# Nanobody substitutions against a HicB family antitoxin

A glutamate on a short acidic loop stood out at this site, where the starting nanobody surrounded it with framework and CDR side chains. The target was a type II toxin-antitoxin system HicB family antitoxin from Roseiconus nitratireducens, possibly a single domain of it. All structures and binding outcomes here came from a computer model, and none was measured.

Target sequence: MRRHVFQALLTPDEECGGYTICALHYPGVVSEGETLEEAKEGISEAFLAMLESRVAHGESMMYSDLPVVEQEENSRVIRIVVDG

Starting nanobody: QVQLVETGGGLVQAGGSLRLSCAASGNIVYALTMGWYRQAPGKQRELVAAIKIAGSTKYADSVQGRFTISRDNAKNAVYLQMNSLTPEDTAVYFCNALVLPSVRYPIPEKYWGQGTQVTVSS

Modelled complex:
């Protein structure tokens, strides 16, 4: 049981509604949801599944320098905390 | 630099089918939402179908049940299967994608294909 923290890009979807969310440093760790909380829960589950399979590893070093798009309807980088 | 390349347009008889394909190439970390739009002469460009990265879809009412959007995330490709075509489906069809080109500067950018003509004859 460990706590994991990773960066994800959260993107509101103007065409389909809801959100798309994707991990910046763990290729293929992605999800979506109708609400922000659903998207966060989904990517947390995807991250834990990736750890089980050990298919992907991300970059760990550059989070402090990432630009952030600051609006609800625009993409932004957020931190995801997962207890696994 | 990202480019979208469309294939599969053409002339088809009413009631027929076509399959459009579009692949994104270049510097791509993720292709986020991908989709198809169309524009008939004298009309505004309209959404036909869109698909999110995990597979959720949306369709225009006029194509629901006849068209199916799908994607192949490994190829950064999106497809539109168009069945039961009518002359009202005649238009230039454009592929579109919201793309994340870099993790260091994670700002998604929207790209458009050049368009492919679909013509449905009576």
């Amino acid at each position: 049981m460990r706590r994991h923290v990773f960066q994800a890009l959260l993107t509101p979807d103007e065409e389909c509604g809801g959100y798309t969310i994707c991990a910046l440093h763990y290729p293929g760790v992605v999800s979506e949801g109708e609400t922000l909380e659903e998207a966060k829960e989904g990517i947390s589950e995807a991250f834990l599944a990736m750890l089980e399979s050990r298919v992907a590893h991300g970059e760990s070093m550059m989070y402090s320098d990432l630009p952030v798009v600051e609006q609800e309807e625009n993409s932004r980088v957020i931190r995801i905390v997962v207890d696994g | 630099q990202v480019q979208l390349v469309e294939t599969g347009g053409g002339l088809v008889q009413a009631g027929g089918s076509l399959r459009l394909s579009c692949a994104a190439s270049g510097n791509i970390v993720y292709a986020l939402t991908m989709g198809w739009y169309r524009q008939a002469p004298g009309k505004q460009r309209e959404l036909v179908a869109a698909i999110k990265i995990a597979g959720s879809t949306k369709y225009a009412d006029s194509v629901q049940g006849r068209f199916t959007i799908s994607r192949d995330n490994a190829k950064n490709a999106v497809y539109l299967q168009m069945n039961s075509l009518t002359p009202e489906d005649t238009a230039v069809y454009f592929c579109n994608a919201l793309v994340l080109p870099s993790v260091r500067y994670p700002i998604p950018e929207k790209y458009w294909g050049q368009g492919t003509q679909v013509t449905v004859s009576s």

Residues are numbered sequentially along each chain, without an antibody numbering scheme. In the starting complex, that glutamate, target E15, met binder Y37, L47, K58 and K110. CDR1 lay across the strands carrying target T11, C22 and V30, CDR2 ran alongside target E32, and CDR3 covered the hydrophobic target residues L9, L24 and V77. Each step was made on the template, meaning the best design up to that point.

## 1. T33S

T33S, in CDR1, left predicted affinity about where it was. The threonine had hydrogen-bonded to target D13 and rested against it, whereas serine only grazed it. Elsewhere, binder K52 reached target T20 and binder P106 left target V77. The close contact with D13 appeared dispensable in this setting, but the template kept its threonine.

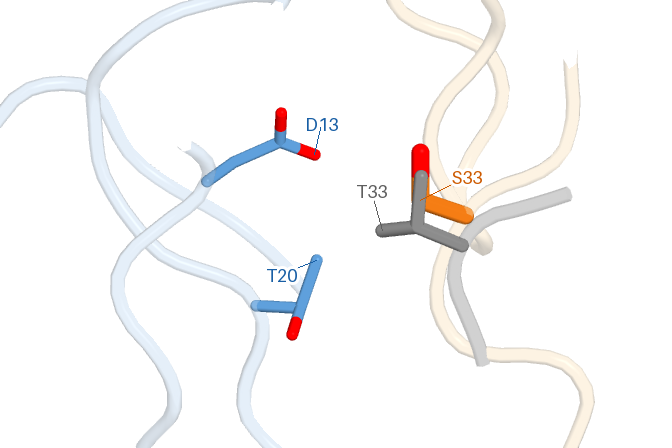
T33S beside target D13 and T20, with the old side chain in gray, the new one in orange and target residues in blue. Each close-up shows one of several predicted models, with close polar atoms joined by dashes; the text follows the consensus of the predictions, so the two can differ.

## 2. L100F

With L100F in CDR3, the nanobody was less likely to bind, by the model. Leucine had sat against target L9, but phenylalanine found no lasting partner. Binder Y30, L32 and I53 also lost their packing against target A23, T11 and T20, respectively. Both side chains are hydrophobic, so the rigid ring was probably the wrong shape for this spot. Leucine stayed.

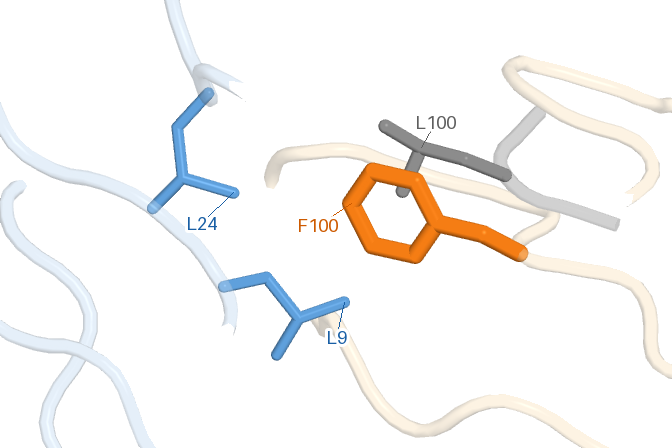
L100F with target L9 and L24.

## 3. Y105P

Y105P lowered predicted affinity and was dropped. Neither residue made a consistent target contact from this CDR3 position, yet the neighboring V103 and P106 both came away from target L24, and binder Y30 no longer packed against target A23. The substitution may have altered the loop shape that presented those neighbors to the target.

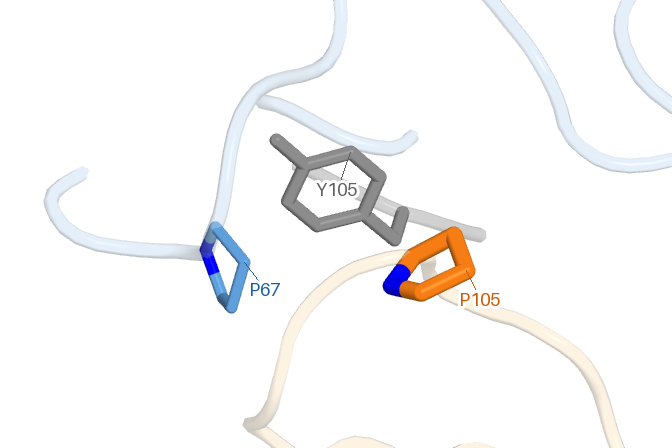
Y105P shown with target P67.

## 4. I53L

The CDR2 substitution I53L was expected to give a weaker binder. Isoleucine had leaned on target T20 and V30, while leucine held only a backbone hydrogen bond to target E32. The nanobody shifted, bringing binder T33 to E32 and pulling binder Y30 off target C22 and A23. Isoleucine branches closer to the backbone than leucine does, which may have suited the strand surface better. It remained in the template.

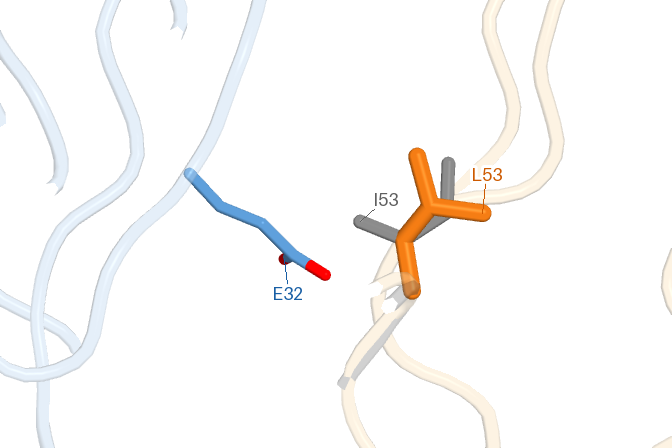
I53L near target E32, with the old binder superimposed on the new pose.

## 5. I51Q

I51Q raised predicted affinity, and this variant became the template. Both isoleucine and glutamine merely brushed target C16 from this CDR2 position. Next door, binder K52 gained a salt bridge to target E32, but binder A54 and G55 lost their backbone hydrogen bonds to E32, and binder I53 left target T20. These mixed changes did not clearly explain the gain, which may have come indirectly from the way CDR2 sat.

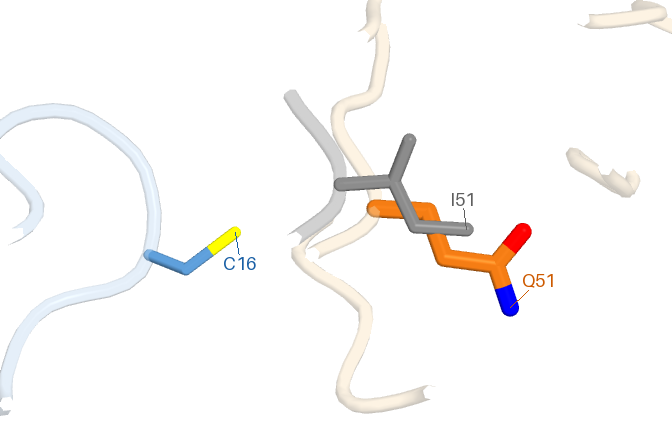
I51Q next to target C16.

## 6. Y30T

Predicted affinity fell sharply with Y30T in CDR1, and the template was unchanged. The tyrosine had lain against target C22, A23 and V30 while hydrogen-bonding to the backbone of A23 and Y26. Threonine kept none of this, and the salt bridge from binder K52 to target E32 also disappeared. Although threonine has a hydroxyl, it was presumably too short to cover the hydrophobic patch or reach the backbone beyond.

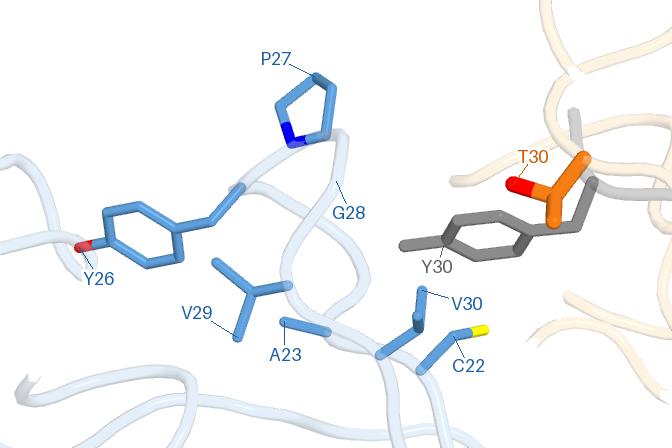
Y30T facing target C22, A23, V30 and the Y26 to V29 loop.

## 7. L100E

L100E made binding far less likely, by the model. The leucine's contact with target L9 gave way to a complex that could not be placed with confidence, so no new contacts could be read. A carboxylate is costly to bury against a hydrophobic side chain, and it would also have added negative charge near an acidic target. Leucine was retained, having fared better than both an aromatic and an acidic replacement.

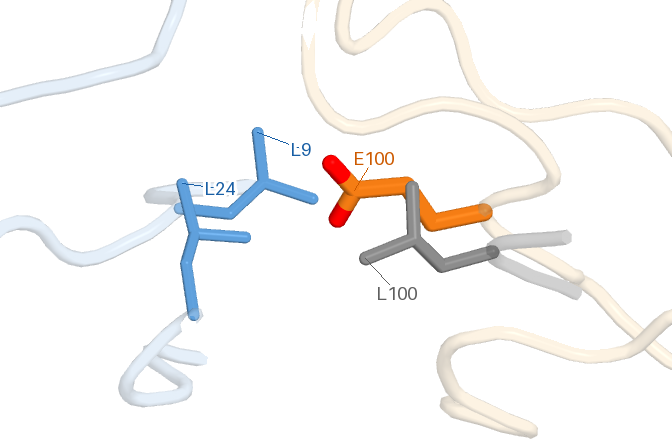
L100E near target L9 and L24, with the variant superimposed on the earlier design's pose.

## 8. L32V

After L32V in CDR1, the design was about as likely to bind as before, by the model. Valine preserved the leucine's contact with target T11 and added target T20, while binder Y30 gained a hydrogen bond to the backbone of target G28. Against that, the hydrogen bond from binder T33 to target D13 and the salt bridge from binder K110 to target E15 were lost. Either aliphatic side chain seemed adequate here, and the template kept L32.

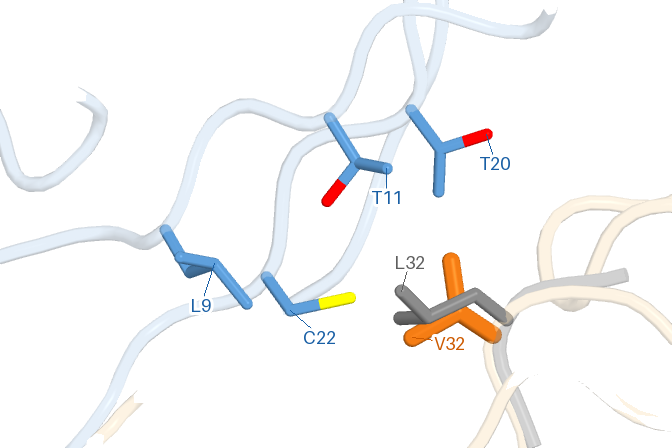
L32V among target L9, T11, T20 and C22.

## 9. Y105N and P108T

Together, Y105N and P108T in CDR3 gave a design expected to be a weaker binder, and neither was kept. Asparagine, like the tyrosine before it, had no stable contact with the target. Proline had packed against target L9, whereas threonine only skimmed L9 and T11. Losing that packing could have been the cause, but position 105 had already proved sensitive in step 3, so the blame could not be assigned.

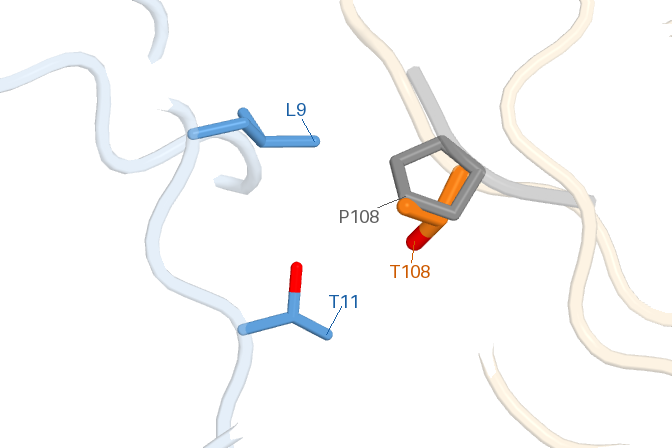
P108T beside target L9 and T11.

## 10. Y30A

Y30A brought a large drop in predicted affinity and was discarded. Cutting this CDR1 side chain back to a methyl group removed the ring that had covered target C22, A23 and V30, along with the hydroxyl available to the target backbone. The model no longer settled on a reliable binding arrangement. Taken with Y30T, this suggested that the tyrosine anchored the interface.

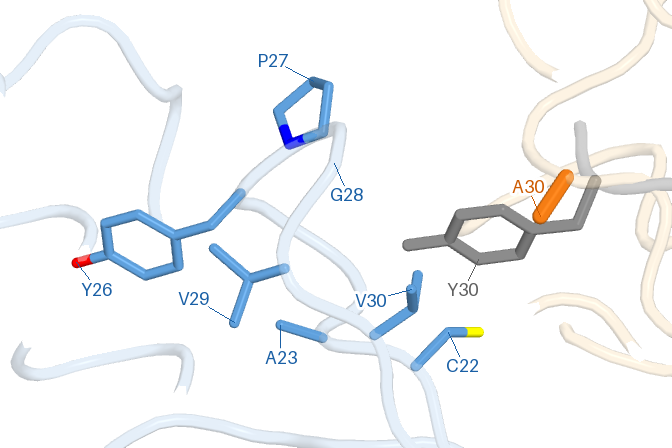
Y30A with target C22, A23, V30 and the Y26 to V29 loop.

## 11. T33K and P108M

Combining T33K in CDR1 with P108M in CDR3 produced a design expected to be a much weaker binder. Lysine replaced the threonine's hydrogen bond to target D13 with salt bridges to D13 and E15, and methionine retained the proline's contact with target L9. However, the nanobody moved: binder L32 left target T11, and binder K52 left target C16 and switched its salt bridge from E32 to D13. The new charge pairs apparently did not compensate for the rearrangement. Neither substitution was tested alone, and both were dropped.

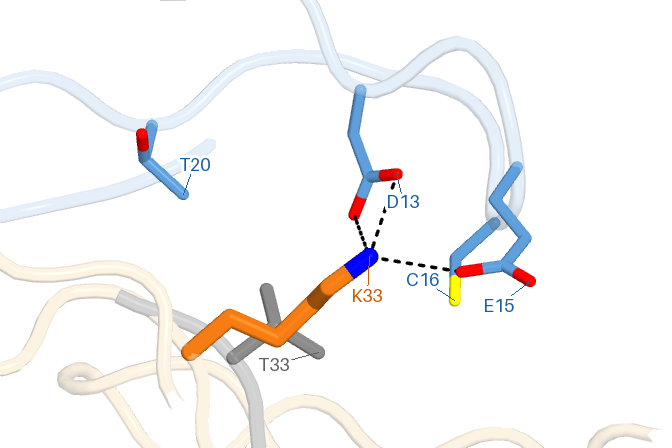
T33K with target D13, E15, C16 and T20.

## 12. K52G

With K52G in CDR2, the nanobody was more likely to bind, by the model. The lysine had touched target D13, C16 and E32, hydrogen-bonded to the backbone of G17 and formed a salt bridge with E32. Glycine gave up nearly all of this, but binder I53 and A54 gained backbone hydrogen bonds to E32, and binder K58 settled against target E15. Removing the side chain probably let the CDR2 backbone fit more closely along the target strand. G52 joined Q51 in the template.

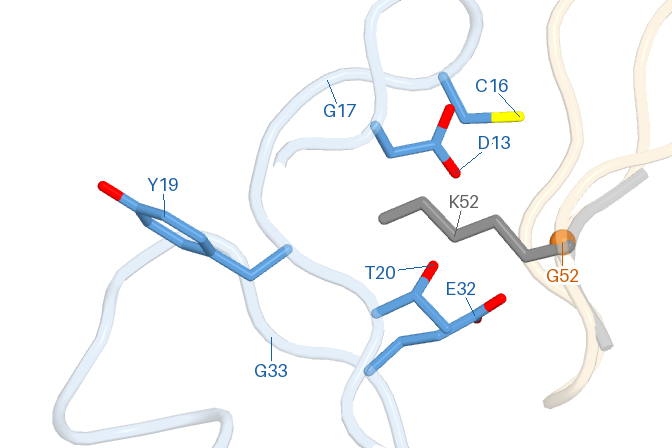
K52G amid target D13, C16, G17, T20 and E32.

## 13. A50W

Predicted affinity dropped steeply with A50W, at the start of CDR2. Alanine had fitted against target E15. Tryptophan touched both E15 and C16, but binder T33 lost its hydrogen bond and its packing with target D13. Since T33S had loosened that same contact without a predicted penalty, crowding of the acidic loop by the bulky indole seemed the likelier cause. Alanine stayed.

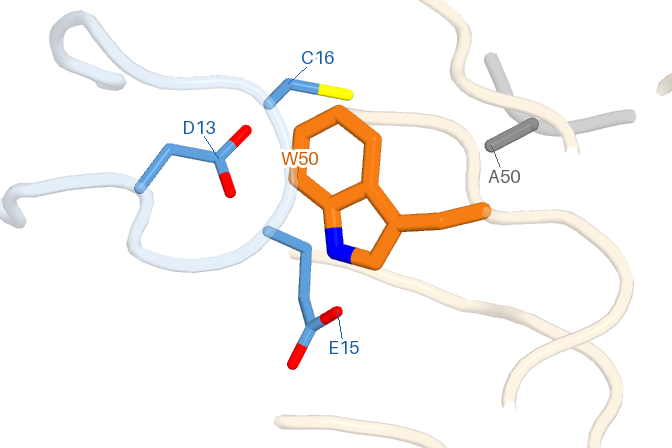
A50W against target D13, E15 and C16.

## 14. N96K and L98D

The CDR3 pair N96K and L98D was expected to give a stronger binder, and both entered the template. Asparagine had made only glancing contact with target E15, and leucine with target T11. The new lysine formed a salt bridge to E15, while binder K110 lost its own bridge to that residue. The new aspartate also lay near E15, an unfavorable pairing of like charges. The lysine's bridge was the more plausible source of the gain, but no variant separated the two substitutions.

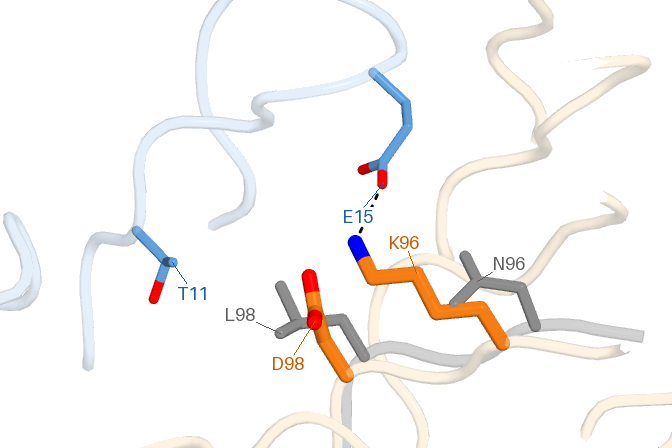
N96K and L98D with target T11 and E15.

## 15. Y30L

Y30L reduced predicted affinity, so the tyrosine was kept. By now it contacted target C22, A23 and V30 and hydrogen-bonded to the backbone of A23, Y26 and G28. Leucine held on to C22 alone. The loss was milder than with threonine or alanine on an earlier template, which suggested that hydrophobic bulk did part of the job, while the full fit needed the ring's reach and perhaps its hydroxyl.

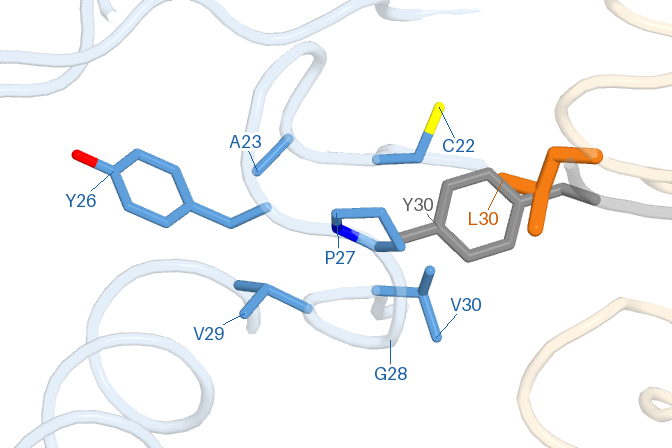
Y30L alongside target C22, A23, V30 and the Y26 to V29 loop.

## 16. G52F

G52F left the design less likely to bind, by the model, and was not adopted. Where glycine had scarcely met the target, phenylalanine pressed against C16, T20 and E32. CDR1 lost contacts in exchange: binder L32 came off target T20, T33 stopped packing against target D13, and Y30 lost its hydrogen bond to target G28. Filling the space beside CDR2 seemed to disturb the fit of the neighboring loop.

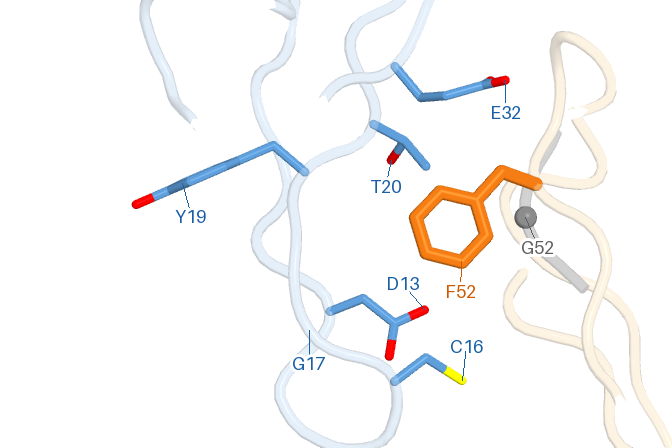
G52F among target D13, C16, G17, T20 and E32.

## 17. G52K

G52K, which restored the original residue, lowered predicted affinity. Lysine recovered the contacts that glycine largely lacked, touching target D13, C16 and E32 and hydrogen-bonding to the backbone of G17. As with phenylalanine, binder L32 lost target T20 and binder Y30 lost target G28, and this time the backbone bond from binder I53 to E32 went too. The result agreed with step 12 and pointed to limited room at this position. Glycine remained.

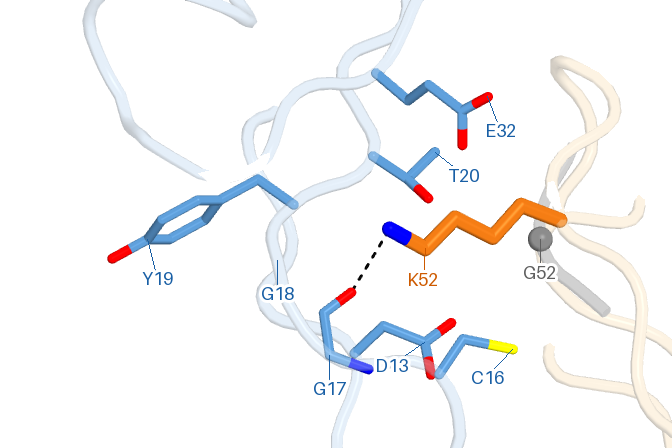
G52K with target D13, C16, G17, T20 and E32.

## 18. K58Y

Predicted affinity was essentially unchanged by K58Y in CDR2. Lysine had rested on target E15 and C16, and tyrosine kept only the C16 contact. The lysine had formed no salt bridge there, which may explain why its charge could be spared. The template retained K58.

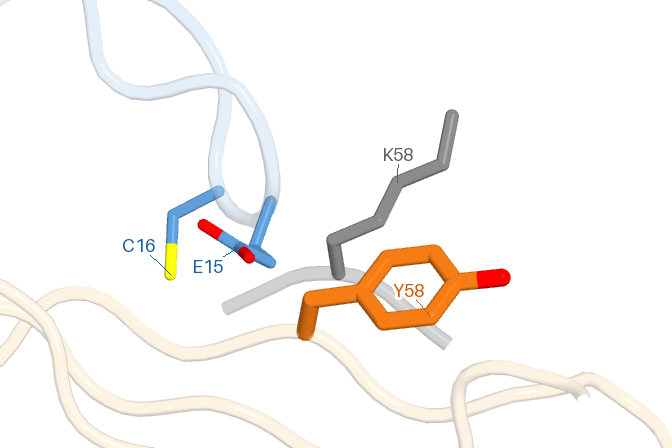
K58Y beside target E15 and C16.

## 19. T33I and A54S

T33I in CDR1 and A54S in CDR2 together made the design much less likely to bind, by the model. Isoleucine contacted target T20 in place of D13, to which it could offer no side-chain hydrogen bond. Serine kept the alanine's backbone bond to target E32 and added a side-chain one, but lost the packing against S31 and E32. The nanobody shifted, and binder Y30 lost target C22 and its hydrogen bonds to A23 and Y26. Dislodging that tyrosine probably contributed, though neither substitution could be singled out. Both were discarded.

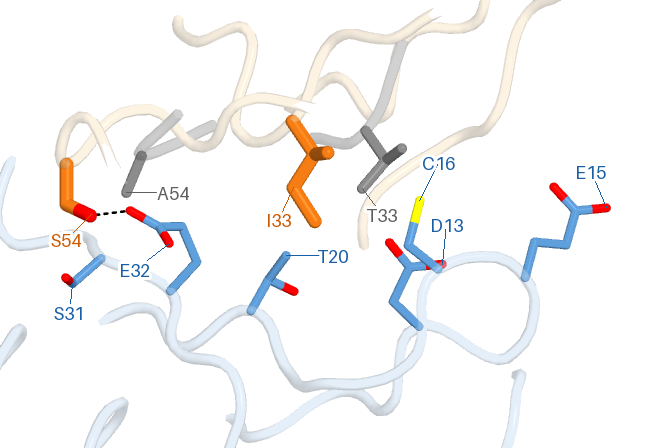
T33I and A54S with target D13, E15, C16, T20, S31 and E32.

## The final design

The best design overall was the template from step 14, carrying I51Q, K52G, N96K and L98D. It was expected to be a much stronger binder than the starting nanobody, and its interface was modelled with confidence.

Final nanobody: QVQLVETGGGLVQAGGSLRLSCAASGNIVYALTMGWYRQAPGKQRELVAAQGIAGSTKYADSVQGRFTISRDNAKNAVYLQMNSLTPEDTAVYFCKADVLPSVRYPIPEKYWGQGTQVTVSS

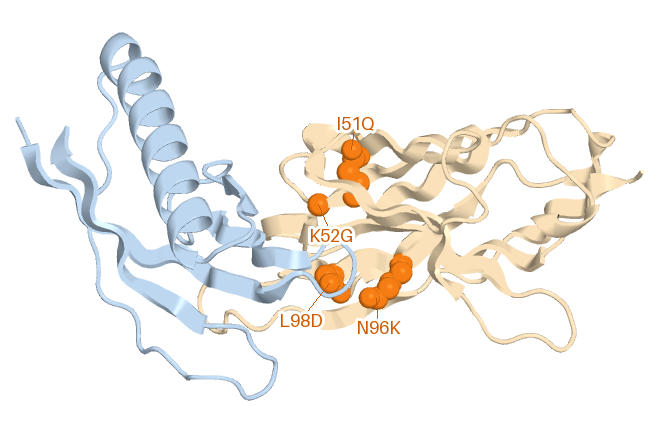
The final complex, with the target in pale blue, the binder in pale orange and the side chains that differ from the start as orange spheres.

## What the target wants from a binder

The predictions favored a tyrosine at binder position 30, lying on target C22, A23 and V30 and hydrogen-bonding to the adjoining backbone. Every replacement lowered predicted affinity, the small ones most. They also favored leucine at binder position 100 against target L9, over an aromatic or acidic residue. Binder V103, P106 and P108 completed that hydrophobic contact across target L9, L24 and V77, and both variants that replaced binder Y105 fared worse, although it had no lasting contact of its own.

Along target S31 and E32, the model preferred a close CDR2 backbone fit, with glycine at binder position 52, isoleucine at 53 and glutamine at 51, the last for unclear reasons. Around target D13 and E15, it favored a small alanine at binder position 50, accepted threonine or serine at 33, and preferred K96 with D98, a pair in which the lysine bridged to E15. Binder positions 32 and 58 each tolerated the alternative tried.

The predictions argued against bulk at binder positions 50 and 52, and against changes that pulled binder Y30 from its patch. Added salt bridges or packing did not raise predicted affinity when they came with a shift in the nanobody's position.